# Mutating a nanobody against nucleoid-associated protein GX702_12770

The nanobody covers a glycine-rich loop and a neighbouring surface of acidic and hydrophobic side chains on GX702_12770, a nucleoid-associated protein from the Terrabacteria group. Every structure and binding verdict here comes from computation rather than experiment.

Target sequence: MGSKGKRRFKAPKGPGGNMMRQLEELQNQMAQAQSSLEEETVTVSVGGGAITVVMSGTQELKSIKIQPEVVDPEDVEMLQDLIVAAIKEAQNKSQELAASKLGPLAGGIDIPGLF

Starting nanobody: QVQLQQSGGGLVQAGGSLRLSCAASGRTLRRYEVGWFRQAPGKEREFVGGILWSVGYTTYADSVRGRFTISRDDAKATVYLQMNSLKPEDTAVYYCATTPVGQALDADNGYNIWGQGTQVTVSS

Predicted starting complex, target first:
Amino acid sequence: MGSKGKRRFKAPKGPGGNMMRQLEELQNQMAQAQSSLEEETVTVSVGGGAITVVMSGTQELKSIKIQPEVVDPEDVEMLQDLIVAAIKEAQNKSQELAASKLGPLAGGIDIPGLF
Amino acid sequence: QVQLQQSGGGLVQAGGSLRLSCAASGRTLRRYEVGWFRQAPGKEREFVGGILWSVGYTTYADSVRGRFTISRDDAKATVYLQMNSLKPEDTAVYYCATTPVGQALDADNGYNIWGQGTQVTVSS
């Protein structure tokens, strides 16, 4: 079996070749998912709509809307608590969105260092 | 520890009015959200409306907006639900609930102190 140059070009690749194609495909799928997440958003409201936050799937805060009725100079701490709660929930929903897009990709292939 | 005591309710004809009360004991509600909820037989509990105590900011479910009004009396540590233009579909057990501001993440999640419930029955 010494003359395998021609067969090597025509023969199916061994397990290493299949692994490299799977890794390239995964990298492409992850890049597309990441790009999509930059454009997708989650919207969170707390305090019955007192604070509304919009955040991307990549954790970028896009906007915050504050109802004037909850702005009280004599109780700034309440406003701060509402804002912190809104941002925390937006971060959670953003992580869930990313997990829904990236989780299936990671769960199908065990790649060290990917997550 | 905050405890909630509800009162009001009863039987009323369609088009009528009722006022529910929810009195807090144990501590002030200054840094609390108070929500009103209702549960009809065989249905899931639903949000009716809420108030941020310190500033009086209110919100309402679409099904009751314009008919129900939430108010509070700071001196009595009491929240009221004024229900006007009542319909048979408003028949339910009504609950008030409270939690520190920022802990209620959606309509009925994060409220951890509940009143005992008050029956409201609206006849045709």

Numbering is sequential along each chain, not by antibody convention, and all mutations are in the binder. Initially, its CDR1 arginines form salt bridges, while CDR2 and CDR3 supply packing contacts.

## Step 1: Ser54→Arg + Thr59→Asn

Q: Does this pair improve complementarity with the target?

A: Yes, predicted binding improves, and both mutations stay. In CDR2, Ser54 only grazes target Asp75 and Met78. Arginine packs against both and forms salt bridges with target Asp72 and Asp75. Asn59, like threonine, rests on target Gly48. Charge pairing plausibly helps, though neither mutation is isolated.

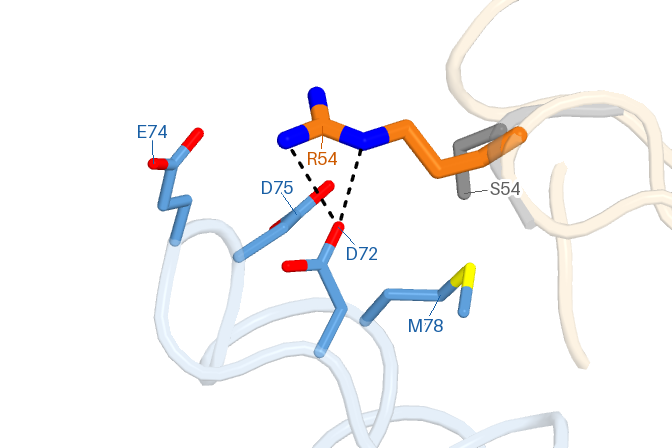
Ser54→Arg, with the old side chain gray, the new one orange, and target Asp72, Glu74, Asp75 and Met78 blue. These views use one predicted model apiece and draw its polar contacts as dashes; the text follows the consensus of the predictions, so the two can differ.

## Step 2: Asn59→Asp + Val101→Leu + Asn109→Lys

Q: Is this trio beneficial, detrimental or neutral?

A: Strongly detrimental, by prediction. Beforehand, Asn59 touches target Gly48, CDR3's Val101 meets target Met78 and Leu82, and Asn109 has no stable partner. The variant cannot be placed reliably, leaving the cause open.

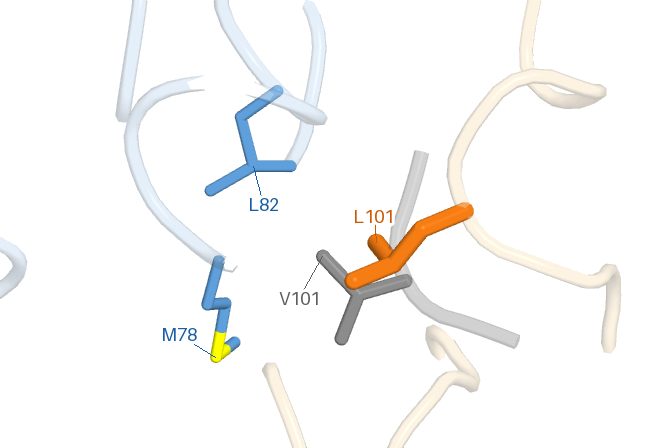
Val101→Leu, with target Met78 and Leu82.

## Step 3: Arg31→His + Ala104→Leu

Q: Would this variant be a stronger or weaker candidate?

A: Much weaker, the prediction suggests. It gives up Arg31's salt bridges to target Asp75, Glu77 and Asp81 and enlarges a CDR3 alanine that lacks steady contacts. No dependable complex emerges to show which matters.

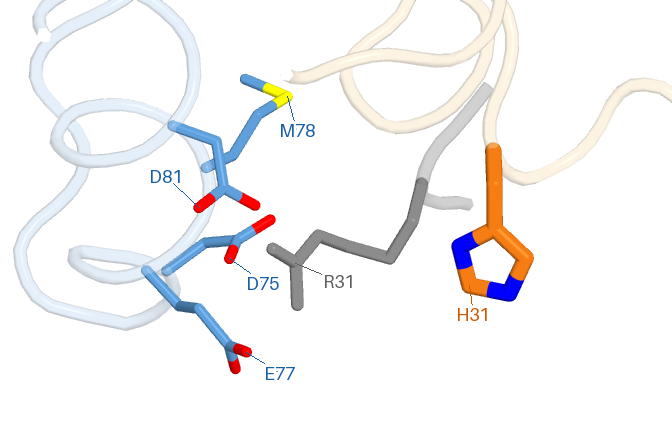
Arg31→His, with target Asp75, Glu77, Met78 and Asp81.

## Step 4: Arg31→His + Leu105→Lys

Q: Do these mutations improve the fit at the interface?

A: Yes, modelled binding improves, and both are kept. His31 trades arginine's salt bridges for a hydrogen bond and packing with target Asp75, while still lying against target Glu77 and Met78. Those bridges thus appear dispensable. In CDR3, Leu105 packs against target Glu89, whereas lysine only brushes it, though its charge may suit the acidic neighbourhood.

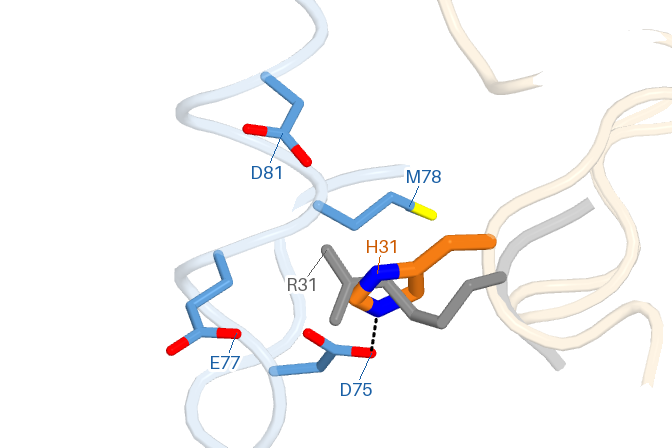
Arg31→His, with target Asp75, Glu77, Met78 and Asp81.

## Step 5: Leu52→Tyr + Arg54→Tyr + Tyr57→Asn

Q: Which label fits: beneficial, detrimental or neutral?

A: Detrimental, with a large predicted loss. In the best design so far, Leu52 touches target Gly47, Arg54 pairs with aspartates, and Tyr57 spans target Gly49, Ala50, Gln67, Glu69 and Val70. The variant has no trustworthy placement, perhaps because CDR2 loses both charge and broad packing.

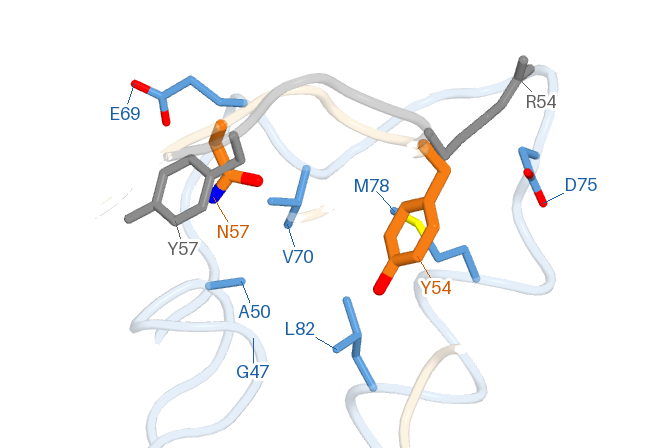
Arg54→Tyr + Tyr57→Asn laid onto the earlier pose, with target residues including Glu69, Val70 and Asp75.

## Step 6: Asn59→Asp

Q: Would this mutation make a stronger or weaker binder?

A: Far weaker, as computed. Asn59 sits against target Gly48, and the similarly sized aspartate yields no credible complex. Since neutral threonine and asparagine both fit, negative charge is probably unwelcome near this loop's backbone carbonyls on an already acidic surface.

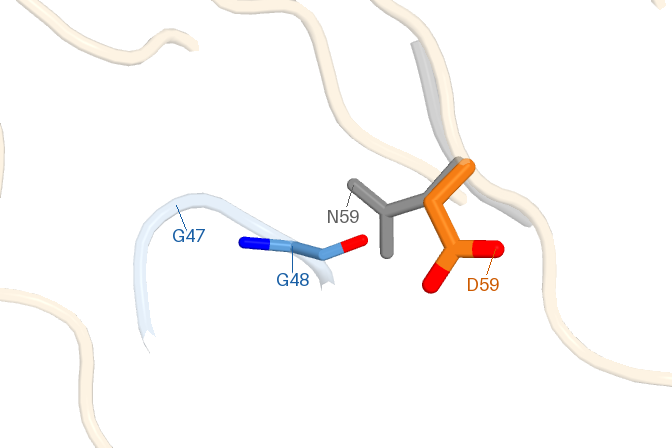
Asn59→Asp, with target Gly47 and Gly48.

## Step 7: Tyr57→Phe

Q: Does removing this hydroxyl improve complementarity?

A: No, predicted binding worsens. Phenylalanine covers the same target residues as tyrosine, while binder His31 loses its packing against target Asp75. The local contacts do not explain the decline.

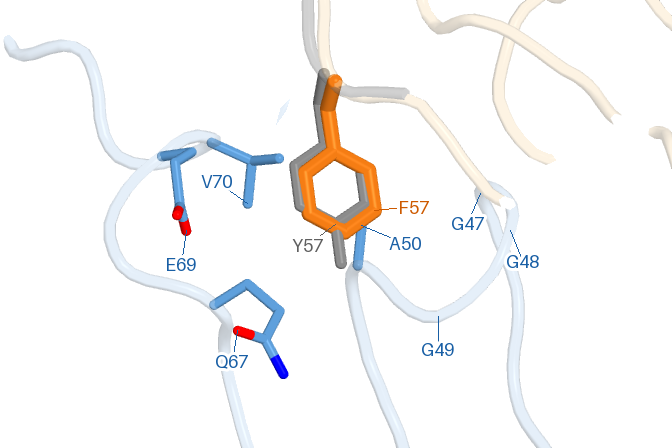
Tyr57→Phe, with target residues including Gly49, Ala50, Gln67, Glu69 and Val70.

## Step 8: Leu52→Met + Arg54→Phe + Asp106→Tyr

Q: Is this combination beneficial, detrimental or neutral?

A: Severely detrimental in the model. It alters the residue touching target Gly47 and removes salt bridges from Arg54 to target Asp72 and Asp75 and from CDR3's Asp106 to target Lys93. Lost charge pairing is a reasonable guess, but no reliable structure supports it.

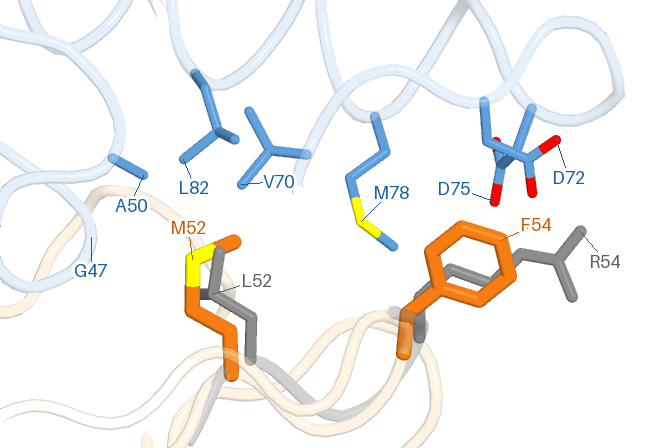
Arg54→Phe + Leu52→Met, with target residues including Gly47, Asp72 and Asp75.

## Step 9: Val55→Phe + Asn59→Thr

Q: Would this pair give a stronger or weaker candidate?

A: Weaker, by prediction. Phe55 keeps valine's contacts with target Val70 and Met78, and Thr59 still meets target Gly48. However, binder His31 loses its hydrogen bond and packing with target Asp75, and Tyr57 leaves target Val70. The larger ring may displace its neighbours.

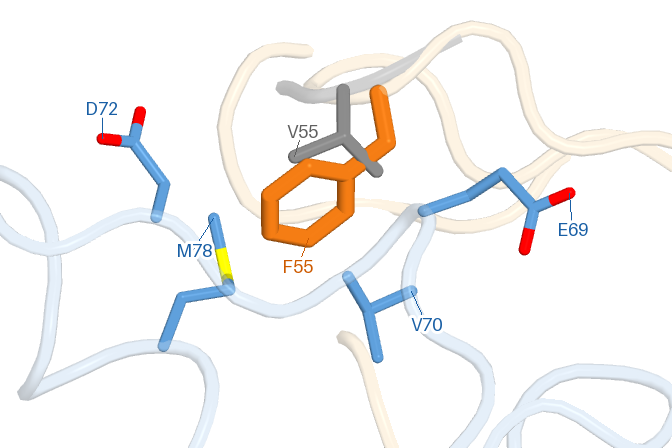
Val55→Phe, with target Glu69, Val70, Asp72 and Met78.

## Step 10: Trp53→Phe

Q: Does this mutation improve the match with the target?

A: Yes, computed binding improves, and Phe53 is retained. Neither ring touches the target consistently, so contacts offer no explanation. A smaller ring might help CDR2 settle.

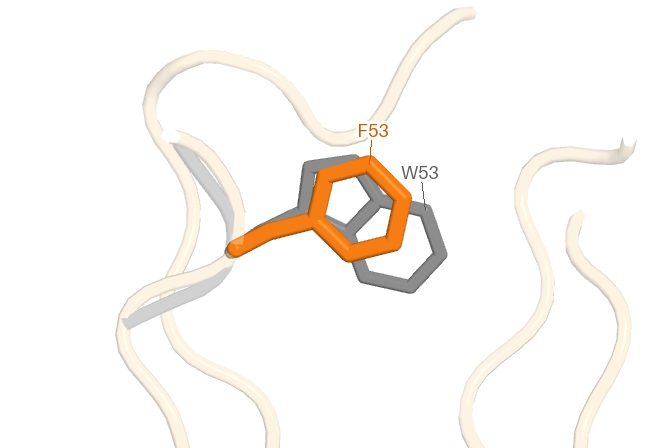
Trp53→Phe, with no target residue close enough to draw.

## Step 11: Ala104→Leu

Q: Which label applies: beneficial, detrimental or neutral?

A: Detrimental, by a wide computed margin. Alanine has no lasting partner, while leucine reaches target Ala85 and Lys88. Added contact need not help, and accommodating leucine there may disturb the overall fit.

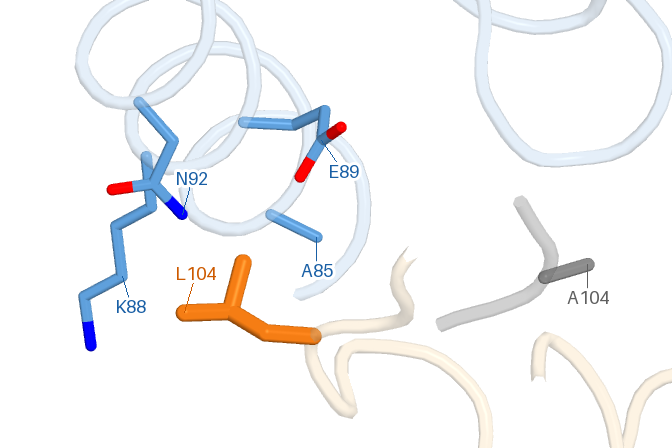
Ala104→Leu, with the old binder laid onto the new pose beside target Ala85, Lys88, Glu89 and Asn92.

## Step 12: Tyr57→Phe + Gly102→Arg + Ala104→Leu

Q: Would this trio make a stronger or weaker candidate?

A: Stronger, the model suggests, and all three carry forward. CDR3's Gly102 only skims target Val46, Leu82 and Ala85. Arginine forms a salt bridge with target Asp81 and packs against it and Val84. Leu104 now meets target Val46, and Phe57 keeps tyrosine's partners. Binder Leu52 also shifts from target Gly47 to Leu82.

Because Phe57 and Leu104 each hurt alone, Arg102 plausibly reseats the loops so that leucine fits, although it is not tested alone.

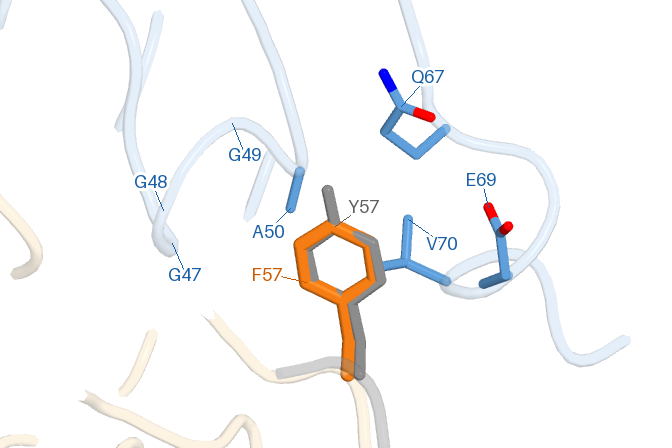
Tyr57→Phe, with target residues including Gly49, Ala50, Gln67, Glu69 and Val70.

## Step 13: Val55→Asn

Q: Does asparagine improve complementarity here?

A: No, modelled binding worsens. Asn55 keeps target Met78 and gains a hydrogen bond to target Glu69's backbone, but loses valine's packing against target Val70. The polar bond apparently fails to repay the lost hydrophobic contact.

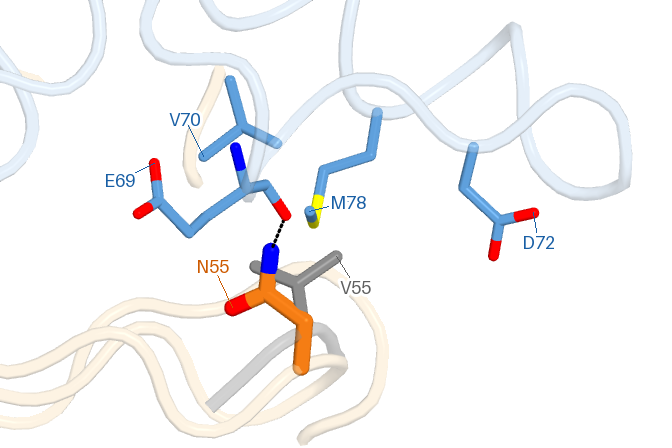
Val55→Asn, with target Glu69, Val70, Asp72 and Met78.

## Step 14: Arg54→Asn + Val55→Phe

Q: Is this pair beneficial, detrimental or neutral?

A: Detrimental, as predicted. Asn54 offers only a hydrogen bond to target Asp75 in place of arginine's salt bridges and packing. Phe55 retains target Val70 and Met78, but binder Phe57 loses Val70, echoing step 9. Lost charge and crowding may both contribute.

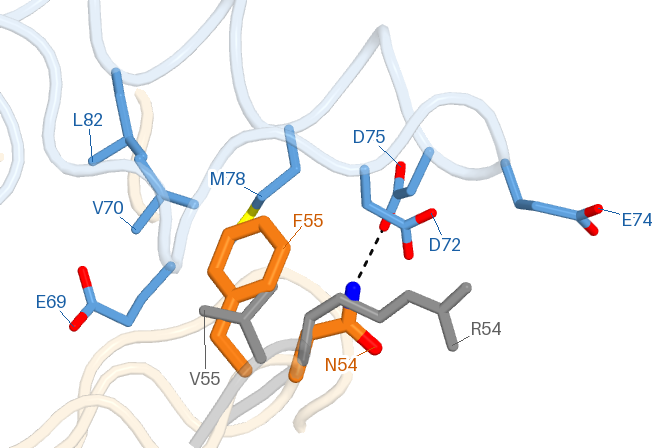
Val55→Phe + Arg54→Asn, with target residues including Val70, Asp72, Asp75 and Met78.

## Step 15: Arg54→Phe + Val55→Thr + Arg102→Lys

Q: Would this variant bind more strongly or more weakly?

A: Much more weakly, by prediction. Phe54 still lies against target Asp75 and Met78 but cannot form salt bridges. Lys102 touches target Asp81 without arginine's bridge or its reach to target Val84. Thr55 keeps valine's partners, so weakened charge pairing seems the likelier cause.

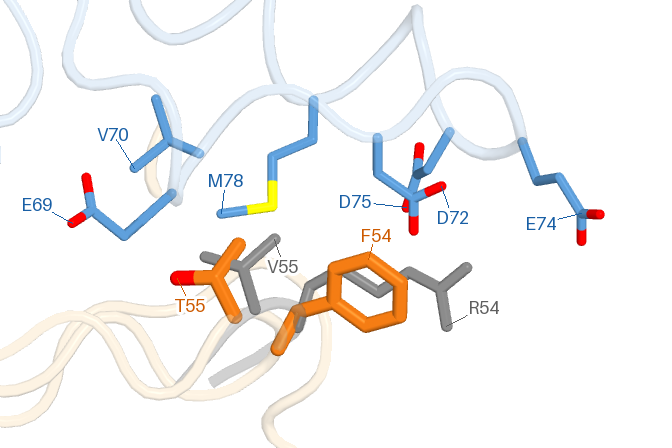
Arg54→Phe + Val55→Thr, with target residues including Val70, Asp72, Asp75 and Met78.

## Step 16: Leu52→Pro + Leu104→Thr + Asp106→Asn

Q: Do these mutations improve the interface?

A: No, expected binding worsens sharply, with no reliable docking. In the best design so far, Leu52 meets target Met78 and Leu82, and Leu104 meets target Val46. Asp106 packs against target Val44 and Glu89, with a backbone hydrogen bond to the latter. Proline may distort CDR2, and threonine offers less hydrophobic surface.

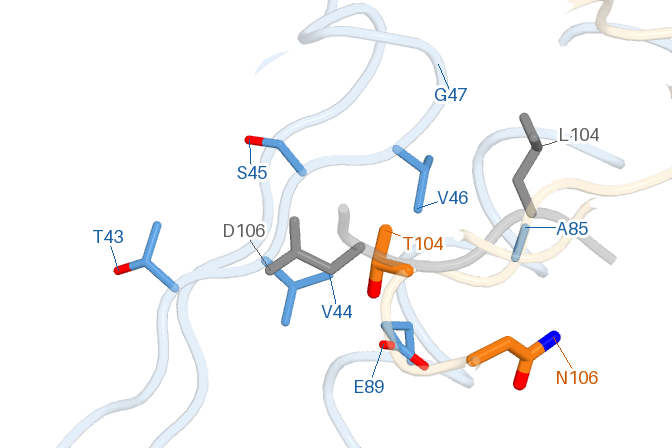
Asp106→Asn + Leu104→Thr laid onto the earlier pose, with target residues including Val44, Val46 and Glu89.

## Step 17: Arg54→Phe + Leu104→Phe

Q: Are these rings beneficial, detrimental or neutral?

A: Highly detrimental in the model. Phe54 exchanges salt bridges for packing against target Met78 and Leu82. Phe104 leaves target Val46 for Ala85 and Lys88, the placement seen in step 11. Either change could account for the loss.

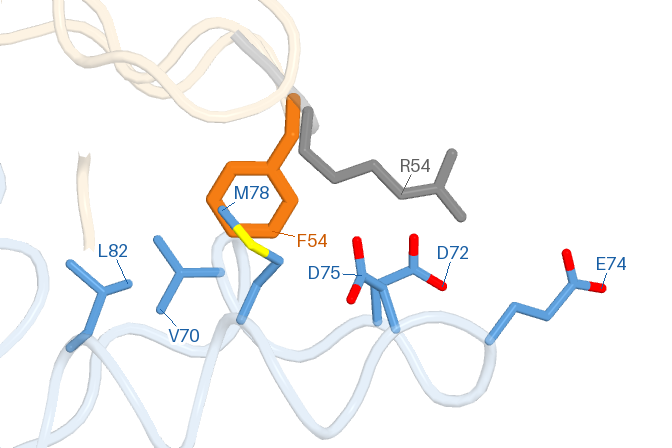
Arg54→Phe, with target residues including Asp72, Asp75, Met78 and Leu82.

## Step 18: Leu104→Arg + Asp106→Leu

Q: Would this pair give a stronger or weaker candidate?

A: Far weaker, the computation suggests. A charge replaces the leucine on target Val46, and a hydrophobic side chain replaces the aspartate beside target Val44 and Glu89. This may unseat CDR3, though the variant's placement is too uncertain to tell.

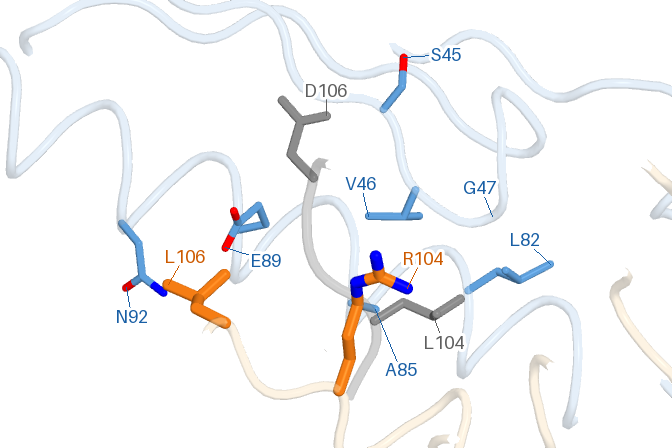
Asp106→Leu + Leu104→Arg laid onto the earlier pose, with target residues including Val46, Ala85 and Glu89.

## What the predictions favor

The best design overall comes from step 12. Its predicted binding is far better than the starting nanobody's, and its interface is modelled with moderate confidence.

Final nanobody: QVQLQQSGGGLVQAGGSLRLSCAASGRTLRHYEVGWFRQAPGKEREFVGGILFRVGFTNYADSVRGRFTISRDDAKATVYLQMNSLKPEDTAVYYCATTPVRQLKDADNGYNIWGQGTQVTVSS

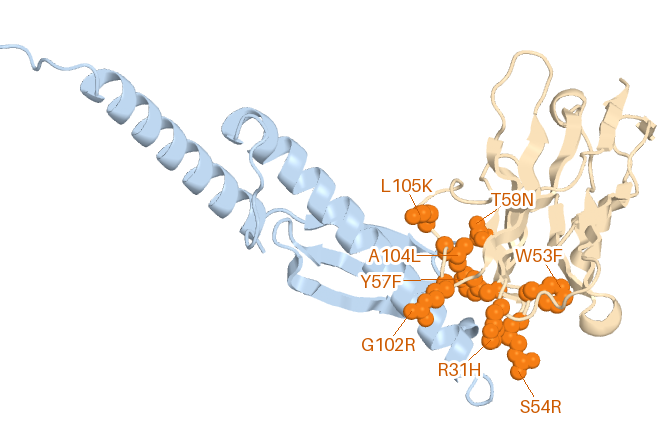
The final complex, with the target pale blue, the binder pale orange and side chains differing from the start as orange spheres.

The predictions favor arginines at binder positions 54 and 102, reaching target Asp72, Asp75 and Asp81, although neither is tested alone. Binder Arg30 and His31 add polar contacts to target Asp75.

Aliphatic side chains suit the hydrophobic patches: binder Leu52 and Val101 on target Leu82, Val55 on target Val70 and Met78, and Leu104 on target Val46. Leu104 is favored only alongside Arg102 and Phe57. An aromatic ring at 57, neutral Asn59, and Lys105 and Asp106 beside target Glu89 complete the binder's interface, with Phe53 apparently helping indirectly.

The predictions disfavor negative charge at 59, bulky or polar replacements at 55, combinations that remove Arg54, and bulk at 104 that lands on target Ala85 and Lys88.